# Antibody Fv variants against a DUF1653 domain-containing protein

A loop lysine stands out in this site on a DUF1653 domain-containing protein: the starting antibody Fv holds it by a salt bridge, side-chain packing and a backbone hydrogen bond. All structures and outcomes here are computed, and none has been confirmed by experiment.

Target sequence: MREIKIGGKYKHYKGNLYEVIMVARDSDNPKRELVVYRGLYDSPEFGKNPVWVRSKEDFLAKVTEDGKTFFKFEEVMRKTE

Starting Fv: VH: EVQLVESGGGLIQPGGSLRLSCAASGFTFSDYVMSWVRQAPGKGLEWVSVINSGGSTYYADSVKGRFTISRDNSKNTLYLQMSSLRAEDTAVYYCARYLGPGLEYWGQGTMVTVSS VL: DIQMTQSPFTLSASVGDRVTITCRASQSINLFLNWYQQKPGKAPKLLIYAATSLDSGVPSRFSGSESGTDFTLTISSLQPEDFATYYCQQDLDNHLTFGQGTKVEIK

Folding the sequences together gives this model.
Amino acid sequence: MREIKIGGKYKHYKGNLYEVIMVARDSDNPKRELVVYRGLYDSPEFGKNPVWVRSKEDFLAKVTEDGKTFFKFEEVMRKTE
Amino acid sequence: EVQLVESGGGLIQPGGSLRLSCAASGFTFSDYVMSWVRQAPGKGLEWVSVINSGGSTYYADSVKGRFTISRDNSKNTLYLQMSSLRAEDTAVYYCARYLGPGLEYWGQGTMVTVSS
Amino acid sequence: DIQMTQSPFTLSASVGDRVTITCRASQSINLFLNWYQQKPGKAPKLLIYAATSLDSGVPSRFSGSESGTDFTLTISSLQPEDFATYYCQQDLDNHLTFGQGTKVEIK
């Protein structure tokens, strides 16, 4: 299973760029981890760099579309050695 | 089936204006980053503009200030408003959808000719 | 601005030849590099995404590789249908910049 990098940049398969801010726990179910991340774009509807949340499992998931399977979020920058 | 169909090309004089449309179907249009890419006759591909799902827009330096990309999510349609047209804007204009990664889906293109 | 410098601009080859096309990014782009094939009168077709991954239905004679900011498209044994123009393109940021293209011609 891939690790989520705090401060890491990711590209969503639909084309938007994001940066992970933190991983939080659901206070009602603390085993459930939530990824807090921001869009690297301006939105007329949601303002500059809108902040989003989704479950860690969903963030790391694969998507199947048009018979192709790929990661929902792909890491943009690799860690330097 | 994803389909992208461009329209609105034609012959225009320098300094004129033209609006290109791209009708999209087979996917949730509002969720995707969309792009215009052009190709002058006998030349290479040139990226023109991108609009993200949130509506933010980005342009190549060669068209910035003269072209405006927009989308109408209620009509599943992408637009390129071109103004102050020049001979070097003569090209086939393609509509393309991002599908990660890369521009997987392309329209057939619409020809714009800018000539005196 | 990320610039993509593609070489050569034109390449003459015979059927069966090993063909190598290169593309250099002006800065690190990780694996955000795609390759397209275009035949005359047609829209481009995605060949390789994420530097090394073949798109669905692309023949295995096509391969992509990367080393730092240098990216390579290789055709291991050129076929008649492979005479076309090839483009690299970065998609790291919101500027989806193409290389200048490489026309692969029959020798």

Numbering is sequential along each chain, not by an antibody scheme. The lysine is target K14, which pairs with heavy-chain D31. Each variant is built on, and compared with, the best design so far, called the reference.

## The light-chain CDR3 patch and the K14 loop

Versus the starting design, the variant with heavy-chain E104H and light-chain D93W and H95W is predicted to be a much stronger binder. Light-chain D93 only grazes target K11, whereas tryptophan hydrogen-bonds to it through the backbone and covers target K9, L17, V76 and M77. Heavy-chain H104 trades a salt bridge with target K68 for a hydrogen bond and packs against target F70; light-chain position 95 makes no lasting contact either way. Burying the largely nonpolar patch plausibly helps, though no substitution is isolated. This variant becomes the reference.

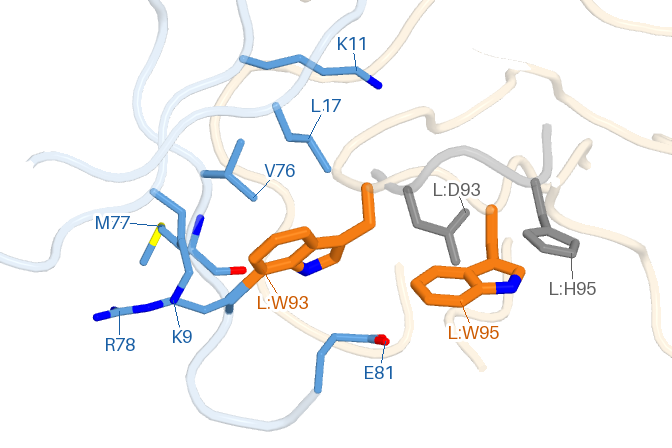
Light-chain D93W and H95W near target K9, K11, L17, V76 and M77, with old side chains gray, new ones orange and target residues blue. In every panel, a dashed line is a polar contact in that particular model; a bond that most other predictions lack is treated as absent in the text.

Heavy-chain V33T with Y98L produces looser predicted binding than the reference. Heavy-chain Y98 lies against target K11, Y13, K14 and G15, a stretch that leucine hardly reaches. Threonine adds a hydrogen bond to the target K14 backbone but loses packing on target N16. Either loss could contribute.

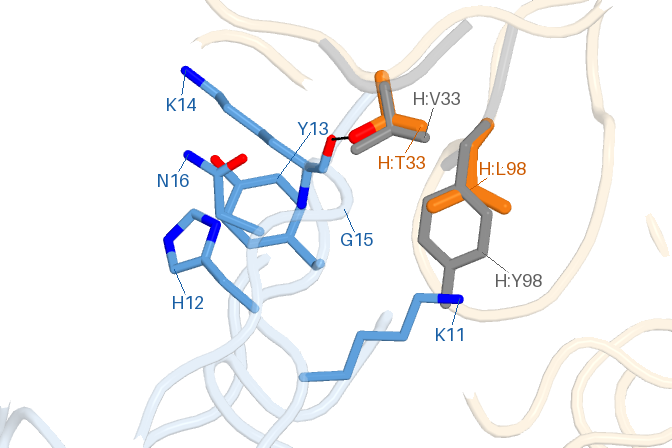
Heavy-chain Y98L and V33T beside target K11 through N16.

The sequence containing heavy-chain S53K and G54Y and light-chain W93H is expected to bind far more loosely. Histidine keeps the backbone bond to target K11 but uncovers the nonpolar patch, and lysine loses serine's hydrogen bonds to target N16. New tyrosine packing on target Y41, F46 and W52 apparently cannot compensate.

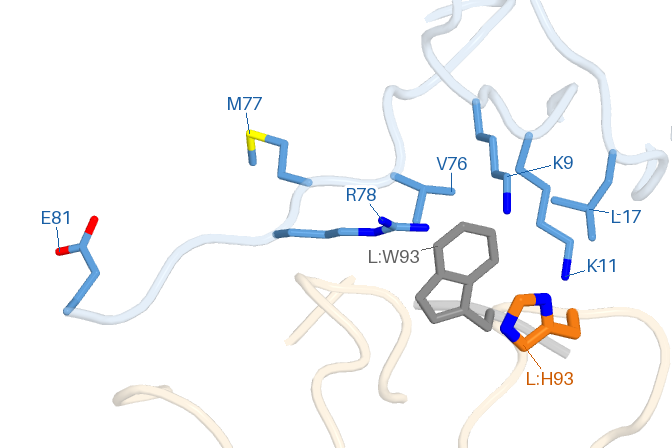
Light-chain W93H facing target K9, K11, L17, V76 and M77.

Heavy-chain V33A and light-chain Y49N, placed together in the reference, appear unfavorable to modelled binding. Alanine keeps the backbone bond to target K14 but no longer packs on N16. Light-chain Y49, a framework residue, rests on target F70 and hydrogen-bonds to the target T69 backbone; asparagine seems too short for either.

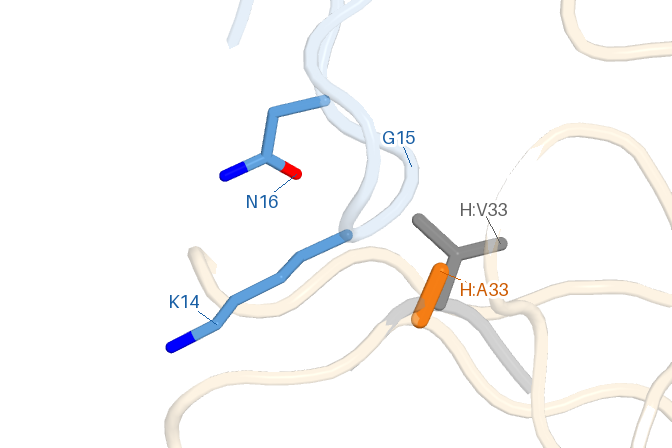
Heavy-chain V33A next to target K14, G15 and N16.

## Aromatic contacts around target Y13 and F70

Following heavy-chain L99I and light-chain N94S, predicted binding is greatly reduced. Leucine bridges target Y13 and F70, while isoleucine retains only F70, and neighboring heavy-chain Y98 also loses Y13. Branching nearer the backbone may fit this spot poorly. Light-chain position 94 has little contact before or after, although its part is not separately tested.

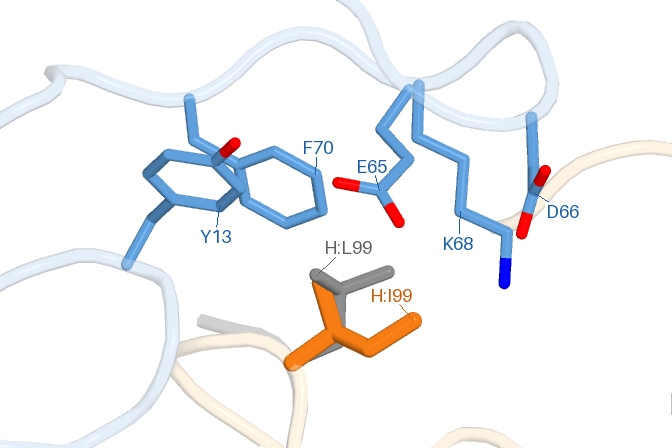
Heavy-chain L99I among target Y13, E65, K68 and F70.

Versus the reference, the light-chain S28A, N30T and Y49N variant is predicted to be the weaker binder. Alanine gives up contact with target M77, and threonine loses asparagine's hydrogen bond to the target E75 backbone. Y49N again forfeits the target T69 and F70 contacts, consistent with a useful role for the tyrosine.

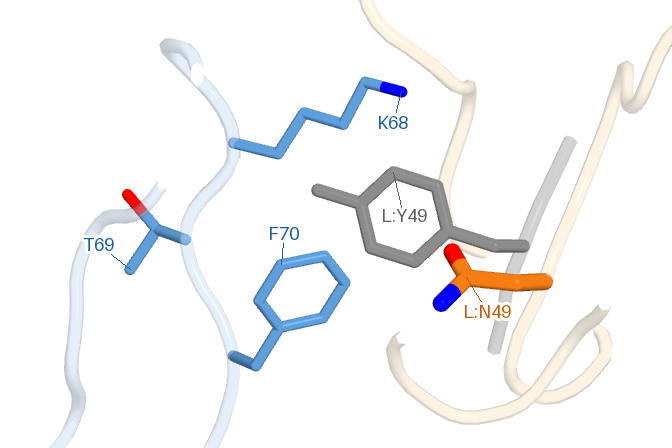
Light-chain Y49N alongside target K68, T69 and F70.

Heavy-chain Y98M with light-chain S56T produces roughly equivalent computed binding, and the reference stays. Of tyrosine's packing partners, methionine keeps only target K11, while light-chain position 56 remains peripheral. Heavy-chain R97 gains a salt bridge with target D66, but it also does so in weaker variants, so the contacts do not readily explain this tolerance.

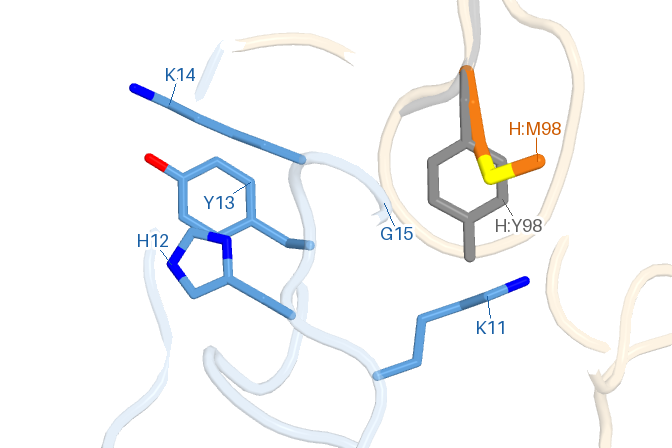
Heavy-chain Y98M against target K11 through G15.

The sequence containing heavy-chain Y32W and light-chain S56Q and L92F is predicted to bind more loosely. Tryptophan adds packing on target Y13 but loses tyrosine's hydrogen bond to target E65, and the salt bridge from heavy-chain R97 to E65 disappears too. Both light-chain positions keep their contacts, suggesting that the polar bonds are worth more than a larger ring.

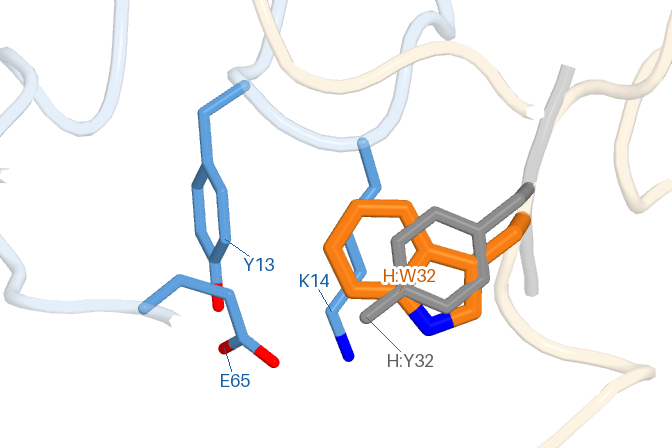
Heavy-chain Y32W with target Y13, K14 and E65.

## Polar and charged contacts across both chains

Heavy-chain V33A and G54Y with light-chain N30D appear unfavorable to predicted binding. Tyrosine reaches target Y41 and S43, but alanine loses packing on target G15 and N16. Aspartate cannot donate a side-chain hydrogen bond as asparagine can, which may explain the lost link to the target E75 backbone.

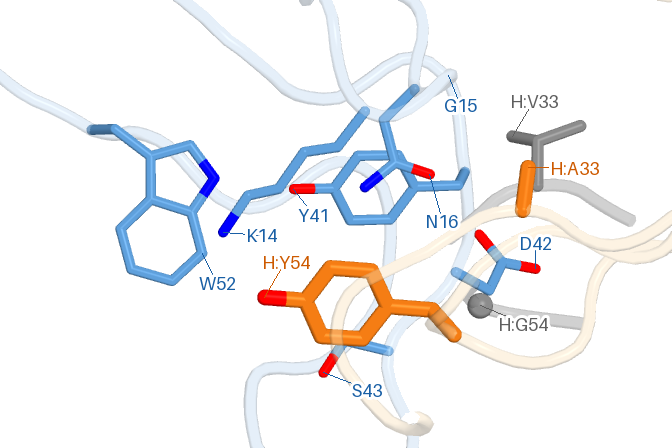
Heavy-chain G54Y and V33A near target K14, G15, N16, Y41 and S43.

Following heavy-chain Y98L and H104E and light-chain W93D, modelled binding is sharply reduced. The last two restore starting residues: glutamate regains the target K68 salt bridge but leaves F70, and aspartate keeps only the backbone bond to target K11. Leucine makes no stable contact, and the Fv shifts position, probably because so much packing is removed at once.

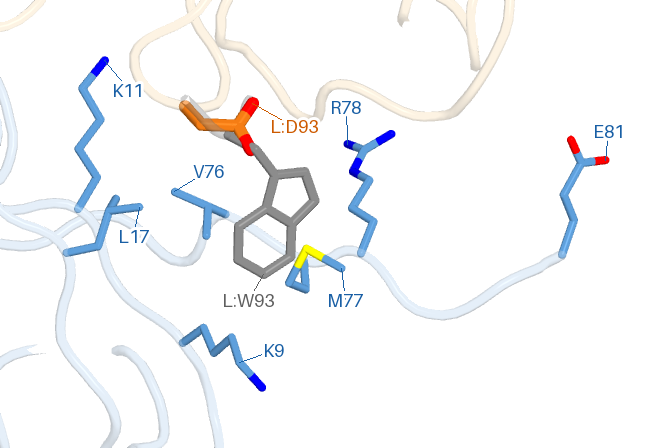
Light-chain W93D facing target K9, K11, L17, V76 and M77.

Versus the reference, heavy-chain R97Y is predicted to be the weaker binder. Arginine forms a salt bridge with target E65, whereas tyrosine only brushes E65 and D66, and heavy-chain Y32 loses its packing on E65. This lone substitution suggests that the acidic pair prefers a positive partner here.

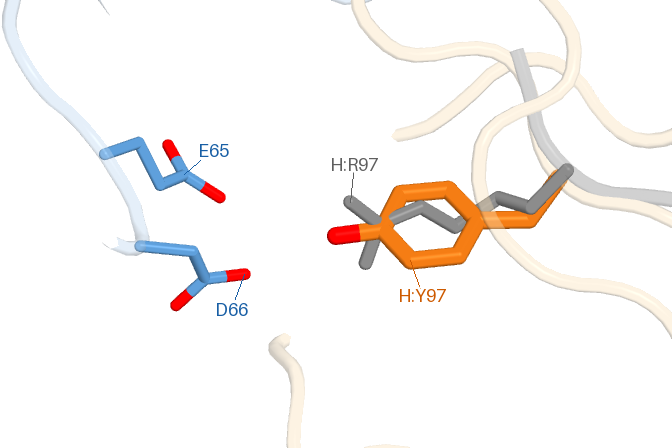
Heavy-chain R97Y opposite target E65 and D66.

## The V76–M77 edge and the heavy-chain loops

Light-chain L92I, N94G and W95Y together produce looser computed binding. Isoleucine packs on target V76 as leucine does, and the other two positions have little or no contact before or after. Apart from heavy-chain V33 losing target N16, the contacts offer little explanation.

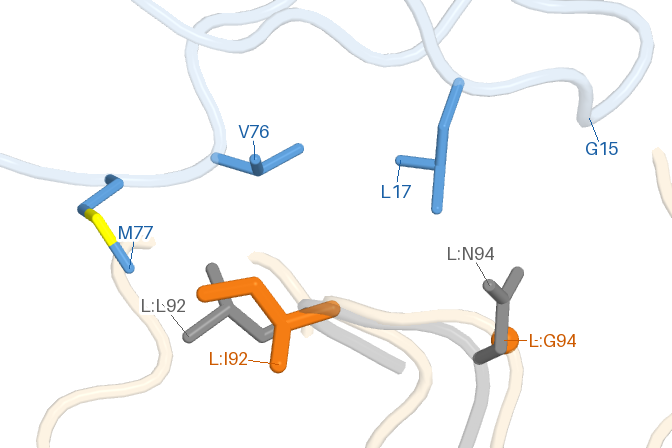
Light-chain L92I and N94G near target G15, L17, V76 and M77.

The sequence containing heavy-chain V33T and light-chain L92E is expected to bind more tightly, and it becomes the reference. Glutamate preserves packing on target V76, extends it to M77 and hydrogen-bonds to the M77 backbone, while light-chain W95 now meets target E81. Threonine keeps the backbone bond to target K14 but loses N16 packing. A long side chain with a polar tip may suit this edge, though the two substitutions are not separated.

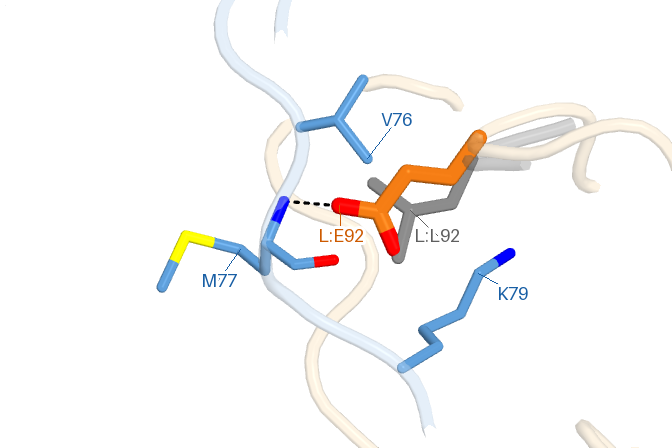
Light-chain L92E beside target V76, M77 and K79.

Heavy-chain T33R, N52D and Y105R, placed in the new reference, appear strongly unfavorable to predicted binding. Arginine at position 33 adds a hydrogen bond to the target G15 backbone but brings positive charge close to target K11, a likely repulsion. Position 52 remains marginal. Heavy-chain R105 turns a hydrogen bond with target D66 into a salt bridge, while heavy-chain H104 loses its bond to target K68.

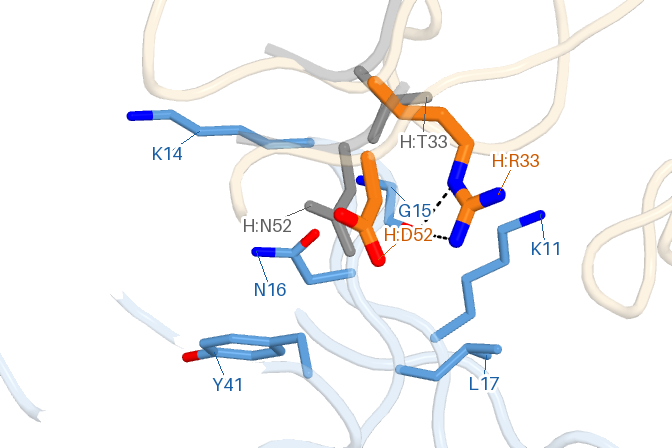
Heavy-chain T33R and N52D near target K11, K14, G15, N16 and Y41.

Following heavy-chain Y98M and light-chain N30M and Y49L, computed binding is greatly reduced, and the Fv cannot be placed reliably, so the new contacts are unknown. Since Y98M was tolerated earlier, suspicion falls on removing the light-chain hydrogen bonds to the target E75 and T69 backbones, or on the combined losses.

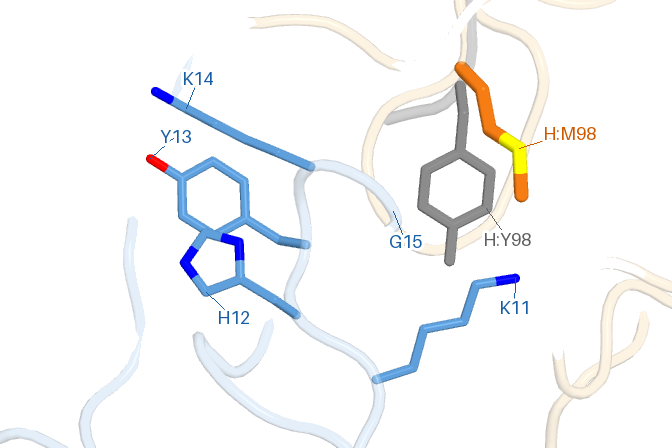
Heavy-chain Y98M, laid onto the reference pose, with target K11 through G15.

Versus the reference, heavy-chain G54E is predicted to be the stronger binder, and it is carried forward. Glycine merely skims target D42 and P44; glutamate packs on target Y41 and S43 and hydrogen-bonds to S43. Heavy-chain N52 also gains packing on target N16, and light-chain W93 on target L40. The gain belongs to this single substitution, plausibly through its reach and polar tip.

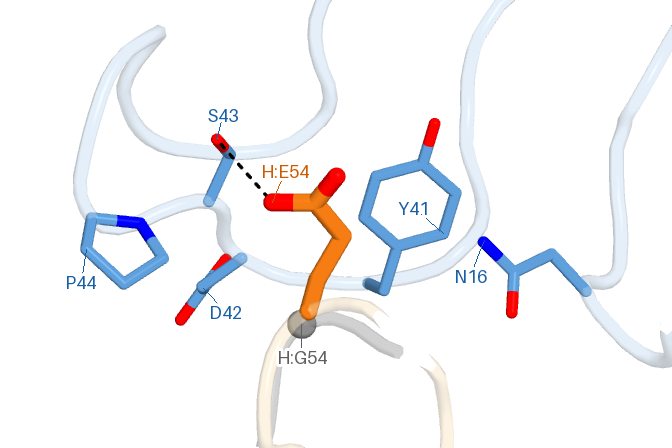
Heavy-chain G54E against target Y41, D42, S43 and P44.

## What the target asks of a binder

The best design carries heavy-chain V33T, G54E and E104H and light-chain L92E, D93W and H95W. It has a confidently modelled interface and is predicted to bind far better than the start.

Final Fv: VH: EVQLVESGGGLIQPGGSLRLSCAASGFTFSDYTMSWVRQAPGKGLEWVSVINSEGSTYYADSVKGRFTISRDNSKNTLYLQMSSLRAEDTAVYYCARYLGPGLHYWGQGTMVTVSS VL: DIQMTQSPFTLSASVGDRVTITCRASQSINLFLNWYQQKPGKAPKLLIYAATSLDSGVPSRFSGSESGTDFTLTISSLQPEDFATYYCQQDEWNWLTFGQGTKVEIK

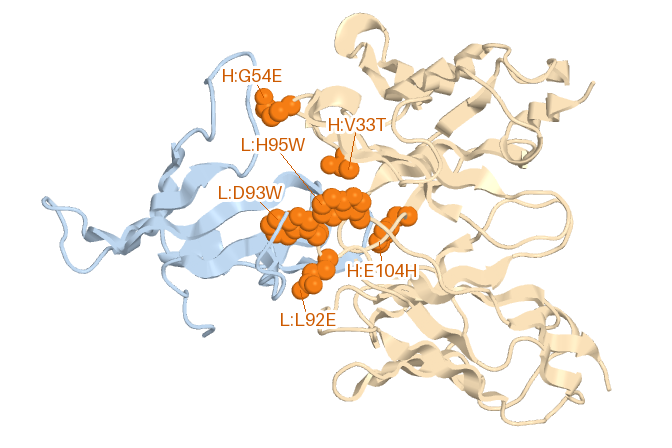
The final complex, with the target pale blue, the binder pale orange and side chains that differ from the start as orange spheres.

On the light chain, the predictions favor a large aromatic, W93, over target L17 and V76. They also favor N30, E92 and Y49, whose side chains hydrogen-bond to the target backbone at E75, M77 and T69.

On the heavy chain, they favor D31 beside target K14, Y32 and positively charged R97 at target E65, and L99 between target Y13 and F70. H104 bridges target K68 and F70, S53 bonds to target N16, and E54 reaches target S43. Position 33 accepts valine or threonine, and position 98 takes tyrosine or, in one setting, methionine.

Although mostly tested in combination, the changes to avoid are shrinking light-chain W93 or Y49, removing the light-chain N30 amide, placing arginine at heavy-chain 33 near target K11, swapping heavy-chain L99 for isoleucine, and giving up the polar bonds to target E65.